Student: The target is Invasion associated locus B, from Hyphomicrobiales.

Target sequence: MQEPTTLSETYEAWTVQSVKAGEGARRMCRMSQELIQPETRQRVLLFAITKGEQEGPNATLVMPFGLLLSEGFRIEIAGQEILRGAYRTCLPDGCVAEIDLADAALEALESAAAASVLMTANNGQPVRADISLRGFKPAYRRLTELAAG

Starting minibinder: SYKAILRAIRNIMLLAFFKLADILERRQREERGEDEPPERFVFNKEDSEILTRLAQFMEDFMERLEREMKRRAQ

Predicted complex (target, then binder):
Amino acid sequence: MQEPTTLSETYEAWTVQSVKAGEGARRMCRMSQELIQPETRQRVLLFAITKGEQEGPNATLVMPFGLLLSEGFRIEIAGQEILRGAYRTCLPDGCVAEIDLADAALEALESAAAASVLMTANNGQPVRADISLRGFKPAYRRLTELAAG
Amino acid sequence: SYKAILRAIRNIMLLAFFKLADILERRQREERGEDEPPERFVFNKEDSEILTRLAQFMEDFMERLEREMKRRAQ
């Protein structure tokens, strides 16, 4: 184990962050992408993935306010839905959802160039955030290495 | 299930934790006059100690919370 106690690494669109919680402790690790609307400087989306040593990856999405929460959200790659979910709660930074990434969804995310997060605004209008999957595969590999120790 | 709830709480705490990390990284870059994040960034000693101590506290808190929620589920 020769990694720094704290580090942040960039893999194209994805940032991998790691902090070792103490001697003998496992690392708190995350890979993430943040989309900012340039005009307002407001975050449109945070897509974060964490992984435990023996657990599959879990995604946390933070989506903007003003959404019709009862409709939930979907994620599509090349027009094909790979997952959908419901919101858990809204915090000061946005409305939060958590998803266990099944093997098929993870494989799709590792294989594509982009994905769309599809939401519904409170007024019924569709809202879409496009995320880049460039760097996803090497970032996820790195996340797995750091989570293992 | 209490395990799903624990995971949700952990994820919310991790959102706050990594937001702090982002703030500290940005501050350090601004002190160096750097606008763009580097491909690899290691926090300075002071910020690393802050993050490490907070991470230790969060881990201990989650362990205690898990024990309490297990007890309540039984």

Tutor: None of these binders has been made or tested, so all structures and binding effects are predictions.

Student: Binder F41 rests against target S8 and shares a backbone hydrogen bond with it, while L51 touches target V19. With F41L/L51I, which way would binding move?

Tutor: Downward, most likely. I51 still meets V19, and L41 keeps the backbone bond but loses the packing. Either mutation could be responsible.

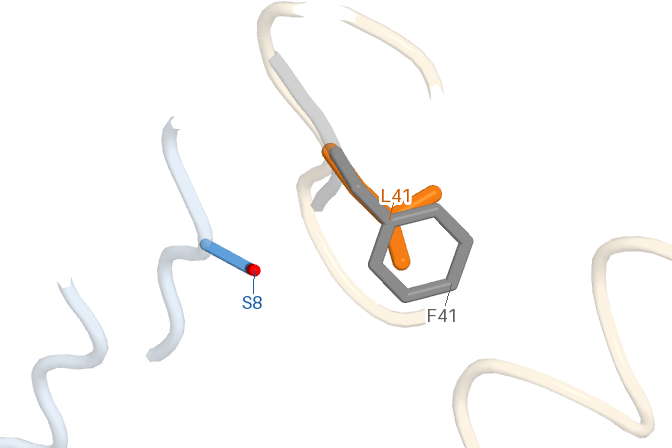
F41L beside target S8, with the old side chain gray, the new one orange and target residues blue. The close-ups each come from a single predicted structure, whose polar contacts are dashed; only those that persist from model to model count as bonds in the text.

Student: Binder L14 touches target M28, and D22 bonds with target Q17 and R30. Is L14D/D22F tolerated without loss of affinity?

Tutor: No, predicted affinity drops sharply. D14 only grazes M28, and F22 loses the hydrogen bond and salt bridge. Putting a charge beside greasy methionine may add to the cost.

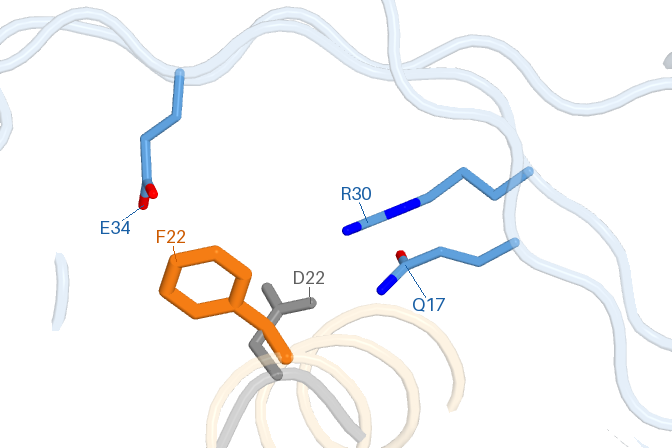
D22F with target Q17, R30 and E34.

Student: Binder L15 sits on target T60, V62 and V96, and F43 on target T6. Does L15D/F43Y hold on as well?

Tutor: No, it is predicted to hold far less well. Y43 keeps T6 and adds target L7. D15 pairs with target R30 but gives up the packing and approaches negative target D93, making it the likelier culprit.

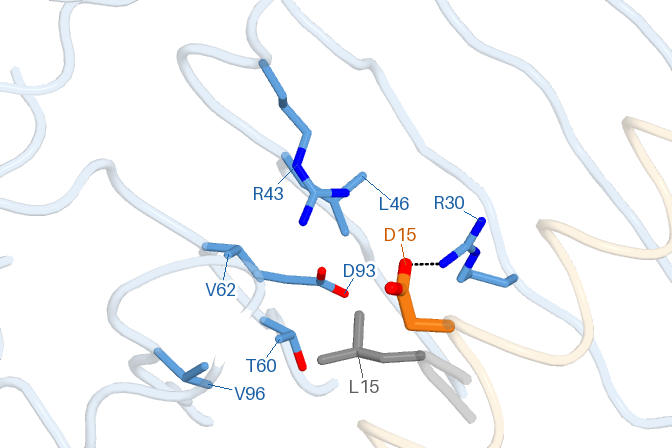
L15D with target R30, T60, V62, D93 and V96.

Student: Binder R40 forms salt bridges with target E3 and E9, and T52 touches target A21. Would you expect R40Y/T52F to destabilise the complex?

Tutor: No, stability likely stays the same. Y40 lies against E9, and F52 against target T5, K20 and G22. The bridges may be dispensable, or offset by new packing.

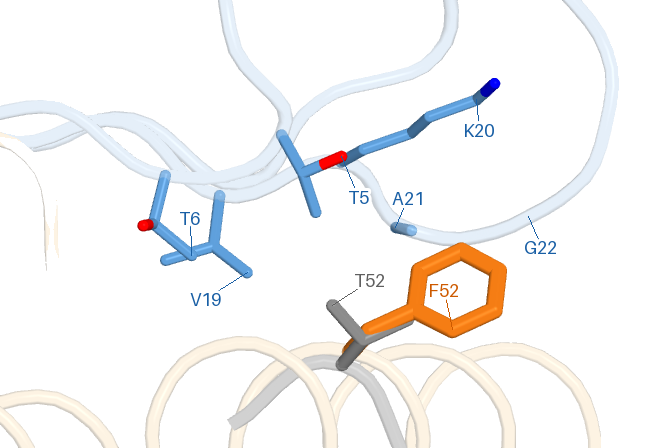
T52F with target T5, K20, A21 and G22.

Student: Still in the starting design, A8 touches target R88, and T52 target A21. Would A8S/T52S make the binder better?

Tutor: Probably, yes, and it becomes the best design so far. Binder S8 hydrogen-bonds to R88, S52 bonds to the target backbone at K20 and G22, and binder E63 gains a salt bridge with target R26. Small hydroxyl groups seem to suit these polar partners, though neither mutation is isolated.

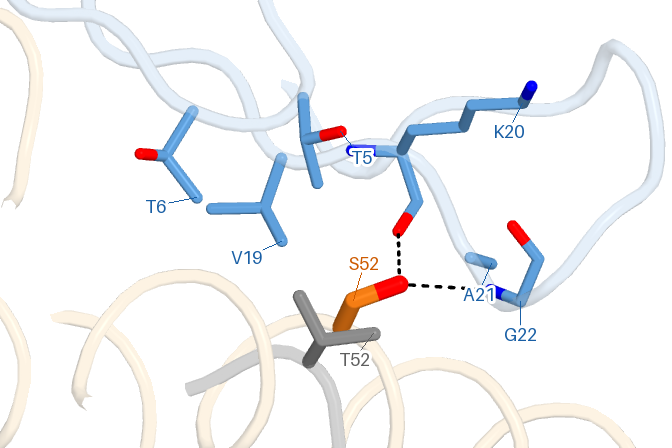
T52S with target K20, A21 and G22.

Student: Binder F43 contacts target T6, while E59 touches target A21 and pairs with target R26. How does adding F43L/E59M look for binding?

Tutor: Promising: predicted binding improves, making this the best design so far. L43 keeps the T6 contacts. M59 lies against target R26 and M28, and binder D60 now pairs with R26, although R40 loses its salt bridges. Methionine may add hydrophobic contact while its neighbour handles the charge, but L43 could contribute too.

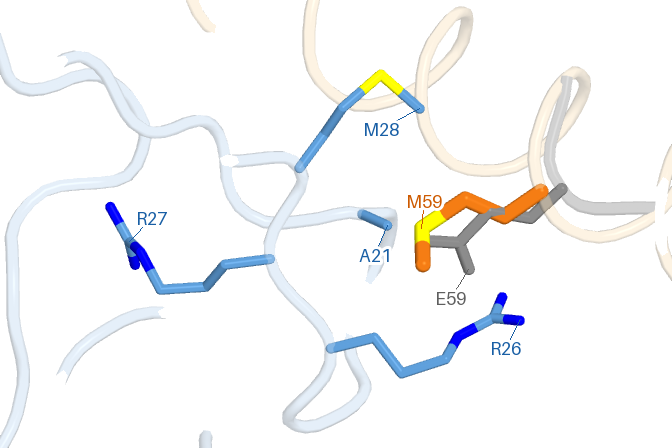
E59M with target A21, R26 and M28.

Student: Binder F41 and L43 bond through their backbones to target S8 and T6. If the best design so far acquires F41V/L43F, where does binding go?

Tutor: Downward, most likely. Both positions keep their contacts, so these don't explain the loss.

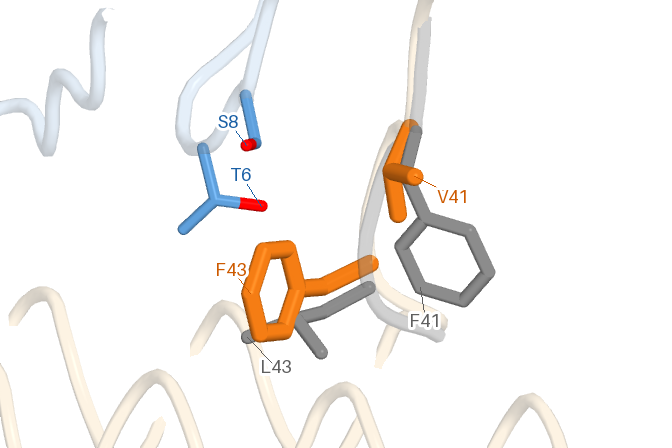
F41V/L43F with target T6 and S8.

Student: Binder E39 pairs backbone to backbone with target T10, and D60 forms a salt bridge with target R26. Is E39A/D60Y tolerated?

Tutor: Yes, with predicted affinity unchanged. A39 keeps the backbone bond, while Y60 finds no lasting partner. Binder E63 still pairs with R26, perhaps making D60 expendable.

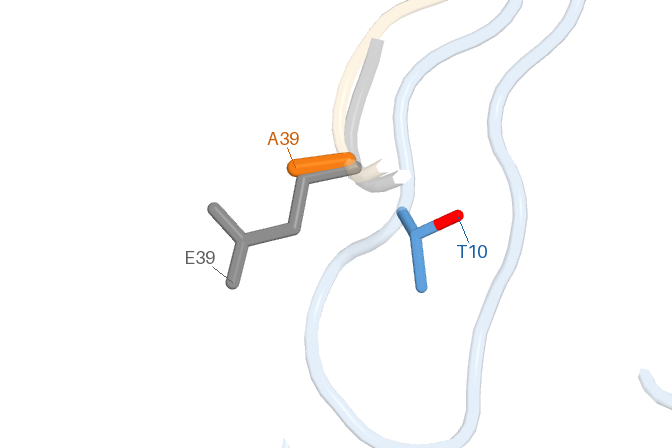
E39A with target T10.

Student: In the best design so far, S8 now only brushes target R88 and E98, and E39 bonds to target T10. Does S8Q/E39H hold on as well?

Tutor: Yes, just as well in the predictions. Q8 hydrogen-bonds and packs with R88, without evident benefit. H39 keeps the T10 bond, which needs only backbone atoms.

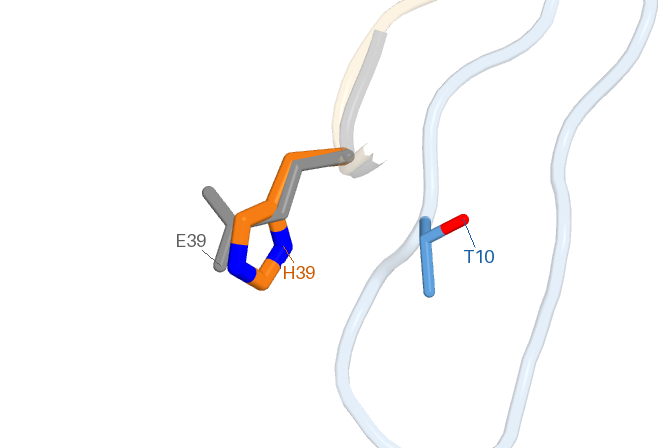
E39H with target T10.

Student: Would S8H/Q56E destabilise the complex? It changes that same serine and binder Q56, which rests on target A21 and G22.

Tutor: No, stability likely stays level. E56 keeps those contacts, and H8 hydrogen-bonds to target R88 and E98. Such bonds may merely replace bonds to water.

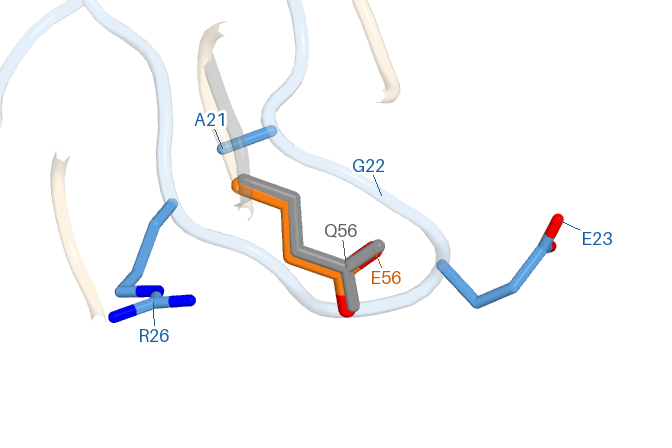
Q56E with target A21, G22, E23 and R26.

Student: With binder Q56 on target A21 and G22, and D60 paired with target R26, would Q56N/D60L make the binder better?

Tutor: Probably not; it looks unchanged. The shorter N56 reaches the same residues, and L60 makes no stable contact. Again the D60 bridge seems optional.

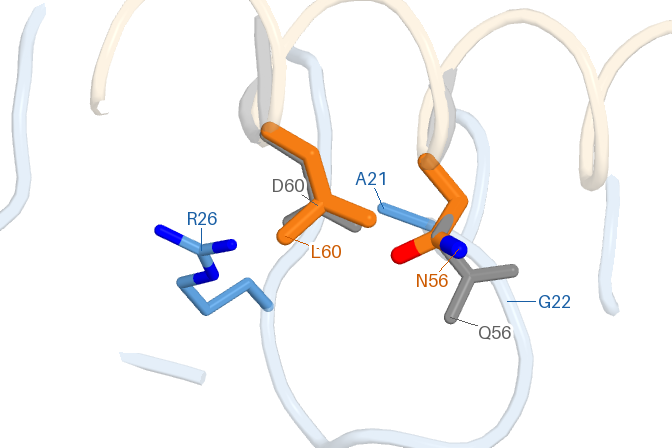
Q56N/D60L with target A21, G22 and R26.

Student: Binder F18 covers target Q17, M28, C29 and R30, and K19 pairs with target D93. How does F18L/K19R look?

Tutor: Poor; predicted binding deteriorates greatly. R19 keeps the salt bridge, but L18 misses M28 and C29. Binder L15 also loses some packing, and D22 its bridge to R30. The aromatic ring may help seat this stretch of helix, though K19R could share the blame.

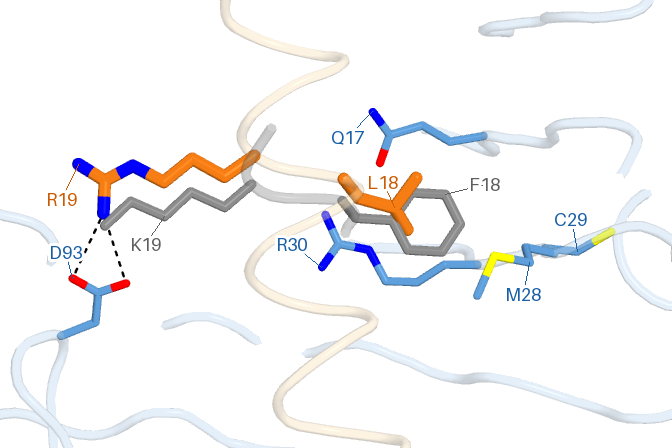
F18L/K19R with target Q17, M28, C29, R30 and D93.

Student: Binder R7 skims target N58, E98 and D100, and E63 pairs with target R26. Which way would R7K/E63M move binding?

Tutor: Probably nowhere. K7 gains a salt bridge to D100, while M63 hardly reaches R26. The effects may cancel, or both be small.

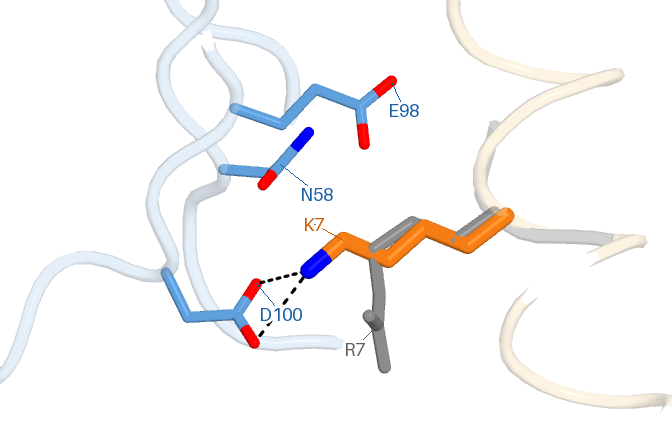
R7K with target N58, E98 and D100.

Student: Binder N11 hydrogen-bonds to target E98, and L14 lies on target M28 and T50. Is N11L/L14N tolerated?

Tutor: Yes, with no expected change in affinity. L11 settles against target T60, V96 and E98, possibly compensating as N14 only grazes M28 and binder L15 loses some packing.

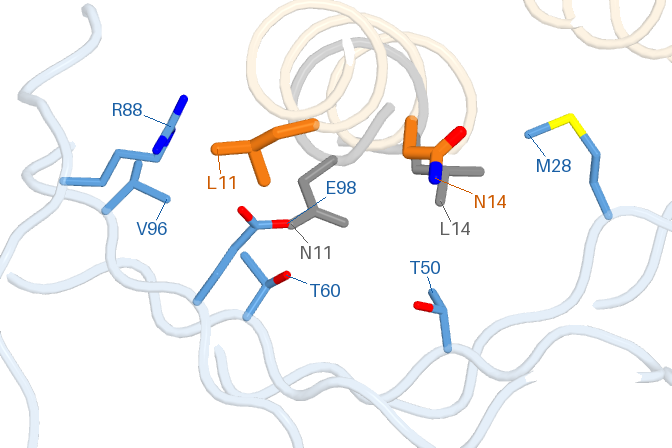
N11L/L14N with target M28, T50, T60, V96 and E98.

Student: Binder E25 brushes target S8, and S52 bonds to the target backbone at K20 and G22. Does the E25K/S52W mutant hold on as well?

Tutor: No, it likely holds less well. K25 hydrogen-bonds to target S8, and W52 spreads over target residues including P4, V19 and R26. That broader contact apparently fails to replace serine's hydrogen bonds, though K25 may matter too.

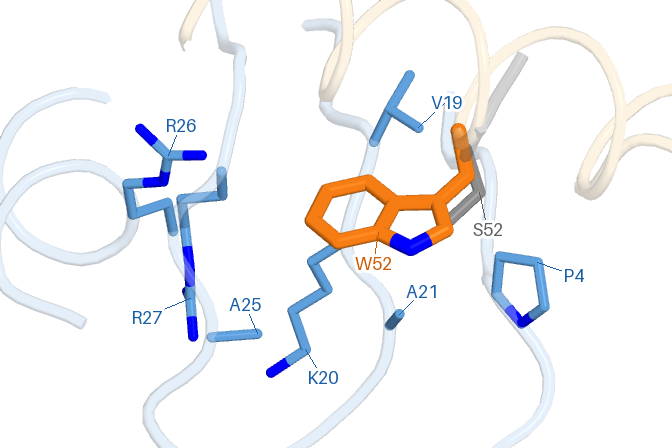
S52W with target P4, V19, K20, A21 and R26.

Student: Binder D22 bonds with target Q17 and R30, and P38 lightly touches target T10. Would D22R/P38S destabilise the complex?

Tutor: No, stability likely stays the same. S38 remains peripheral. R22 sits near positive R30 but forms a salt bridge with target E34, which may compensate.

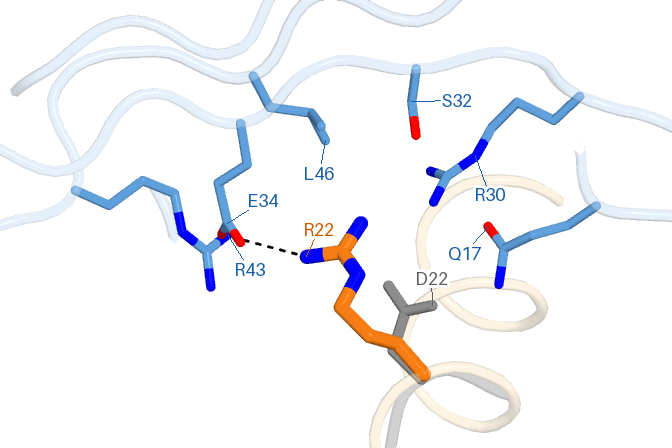
D22R with target Q17, R30 and E34.

Student: Binder E39 bonds to target T10, and A55 nestles against target A21 and M28. Would E39D/A55Q improve the binder?

Tutor: Probably not; it looks far worse. D39 keeps its backbone bond. Q55 hydrogen-bonds to the target backbone, but binder S52 and Q56 lose contacts with target G22, and M59 loses M28. The larger side chain plausibly crowds its neighbours out of place.

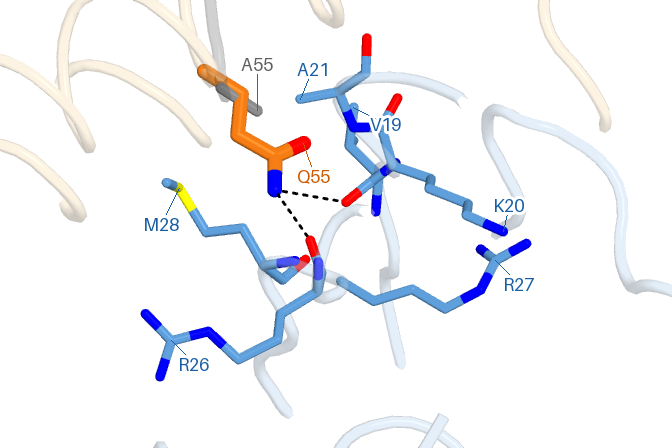
A55Q with target V19, A21, R26 and M28.

Student: Binder E39 and F41 pair with the target backbone at T10 and S8. How does E39K/F41L look?

Tutor: Unremarkable, with predicted binding unchanged. Both backbone bonds persist. This hints that L51I drives the F41L/L51I loss, although the backgrounds differ.

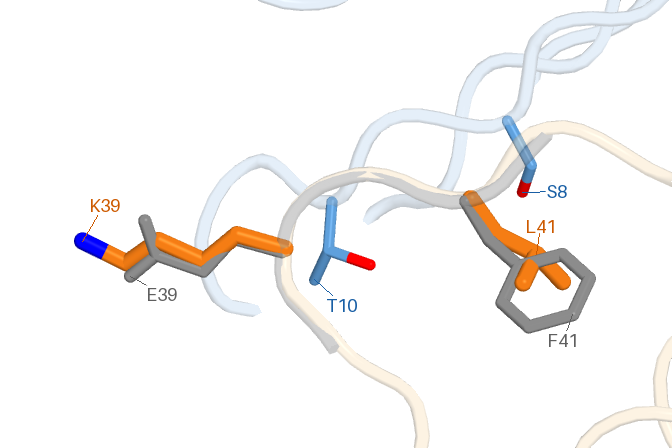
E39K/F41L with target S8 and T10.

Student: Binder F18 spans target Q17, M28, C29 and R30, and V42 touches target P4. Where would F18A/V42A take binding?

Tutor: Downward, most likely. A18 retains only R30, and A42 scarcely reaches P4, so lost packing is a plausible cause. Binder R40 regains its salt bridges, but it is unclear why this mutant suffers less than F18L/K19R.

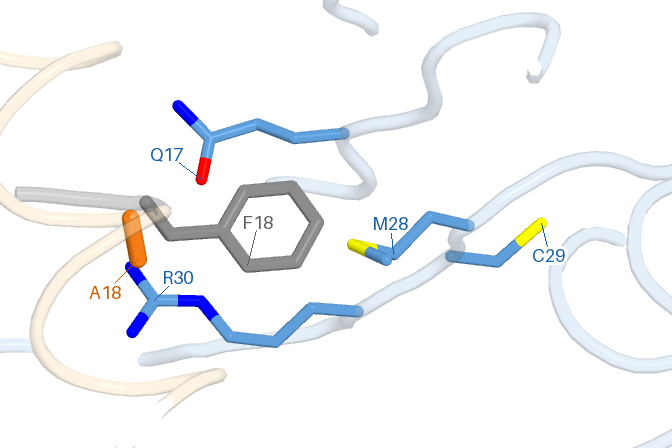
F18A with target Q17, M28, C29 and R30.

Student: Which design is best overall?

Tutor: The one carrying A8S/F43L/T52S/E59M. It is predicted to bind far better than the start, with a confidently modelled interface.

Final sequence: SYKAILRSIRNIMLLAFFKLADILERRQREERGEDEPPERFVLNKEDSEILSRLAQFMMDFMERLEREMKRRAQ

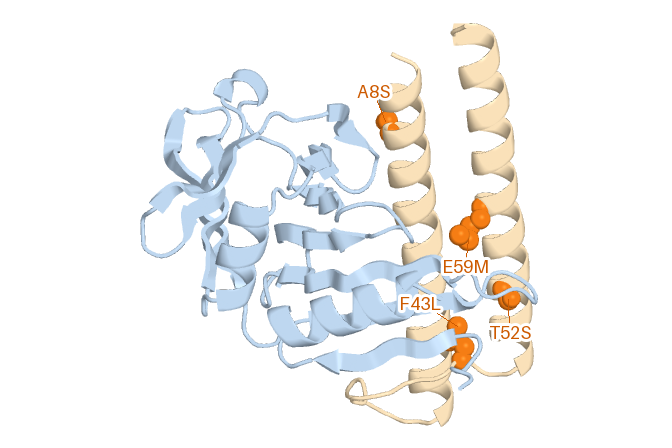
The final complex, with the target pale blue, the binder pale orange and side chains that differ from the start as orange spheres.

Student: What does this target want from a binder?

Tutor: The mutations come in pairs, so individual roles are inferred. On the binder's first helix, the predictions favor hydrophobic side chains against the target's strands: leucine at 15 for T60, V62 and V96, and phenylalanine at 18 for the patch around M28. The binder's loop attaches through backbone bonds at 39, 41 and 43, with considerable side-chain freedom at 39.

On the second helix, they favor serine at 52 to bond with the target backbone, a small alanine at 55, and methionine at 59 against target R26 and M28. Either salt bridge from 60 or 63 seems dispensable on its own, and extra hydrogen bonds from 8 bring no clear gain.

They argue against aspartate at 15, shrinking 18, tryptophan at 52 and glutamine at 55. Positions 14 and 22 accept some changes, but L14D/D22F is a combination to avoid.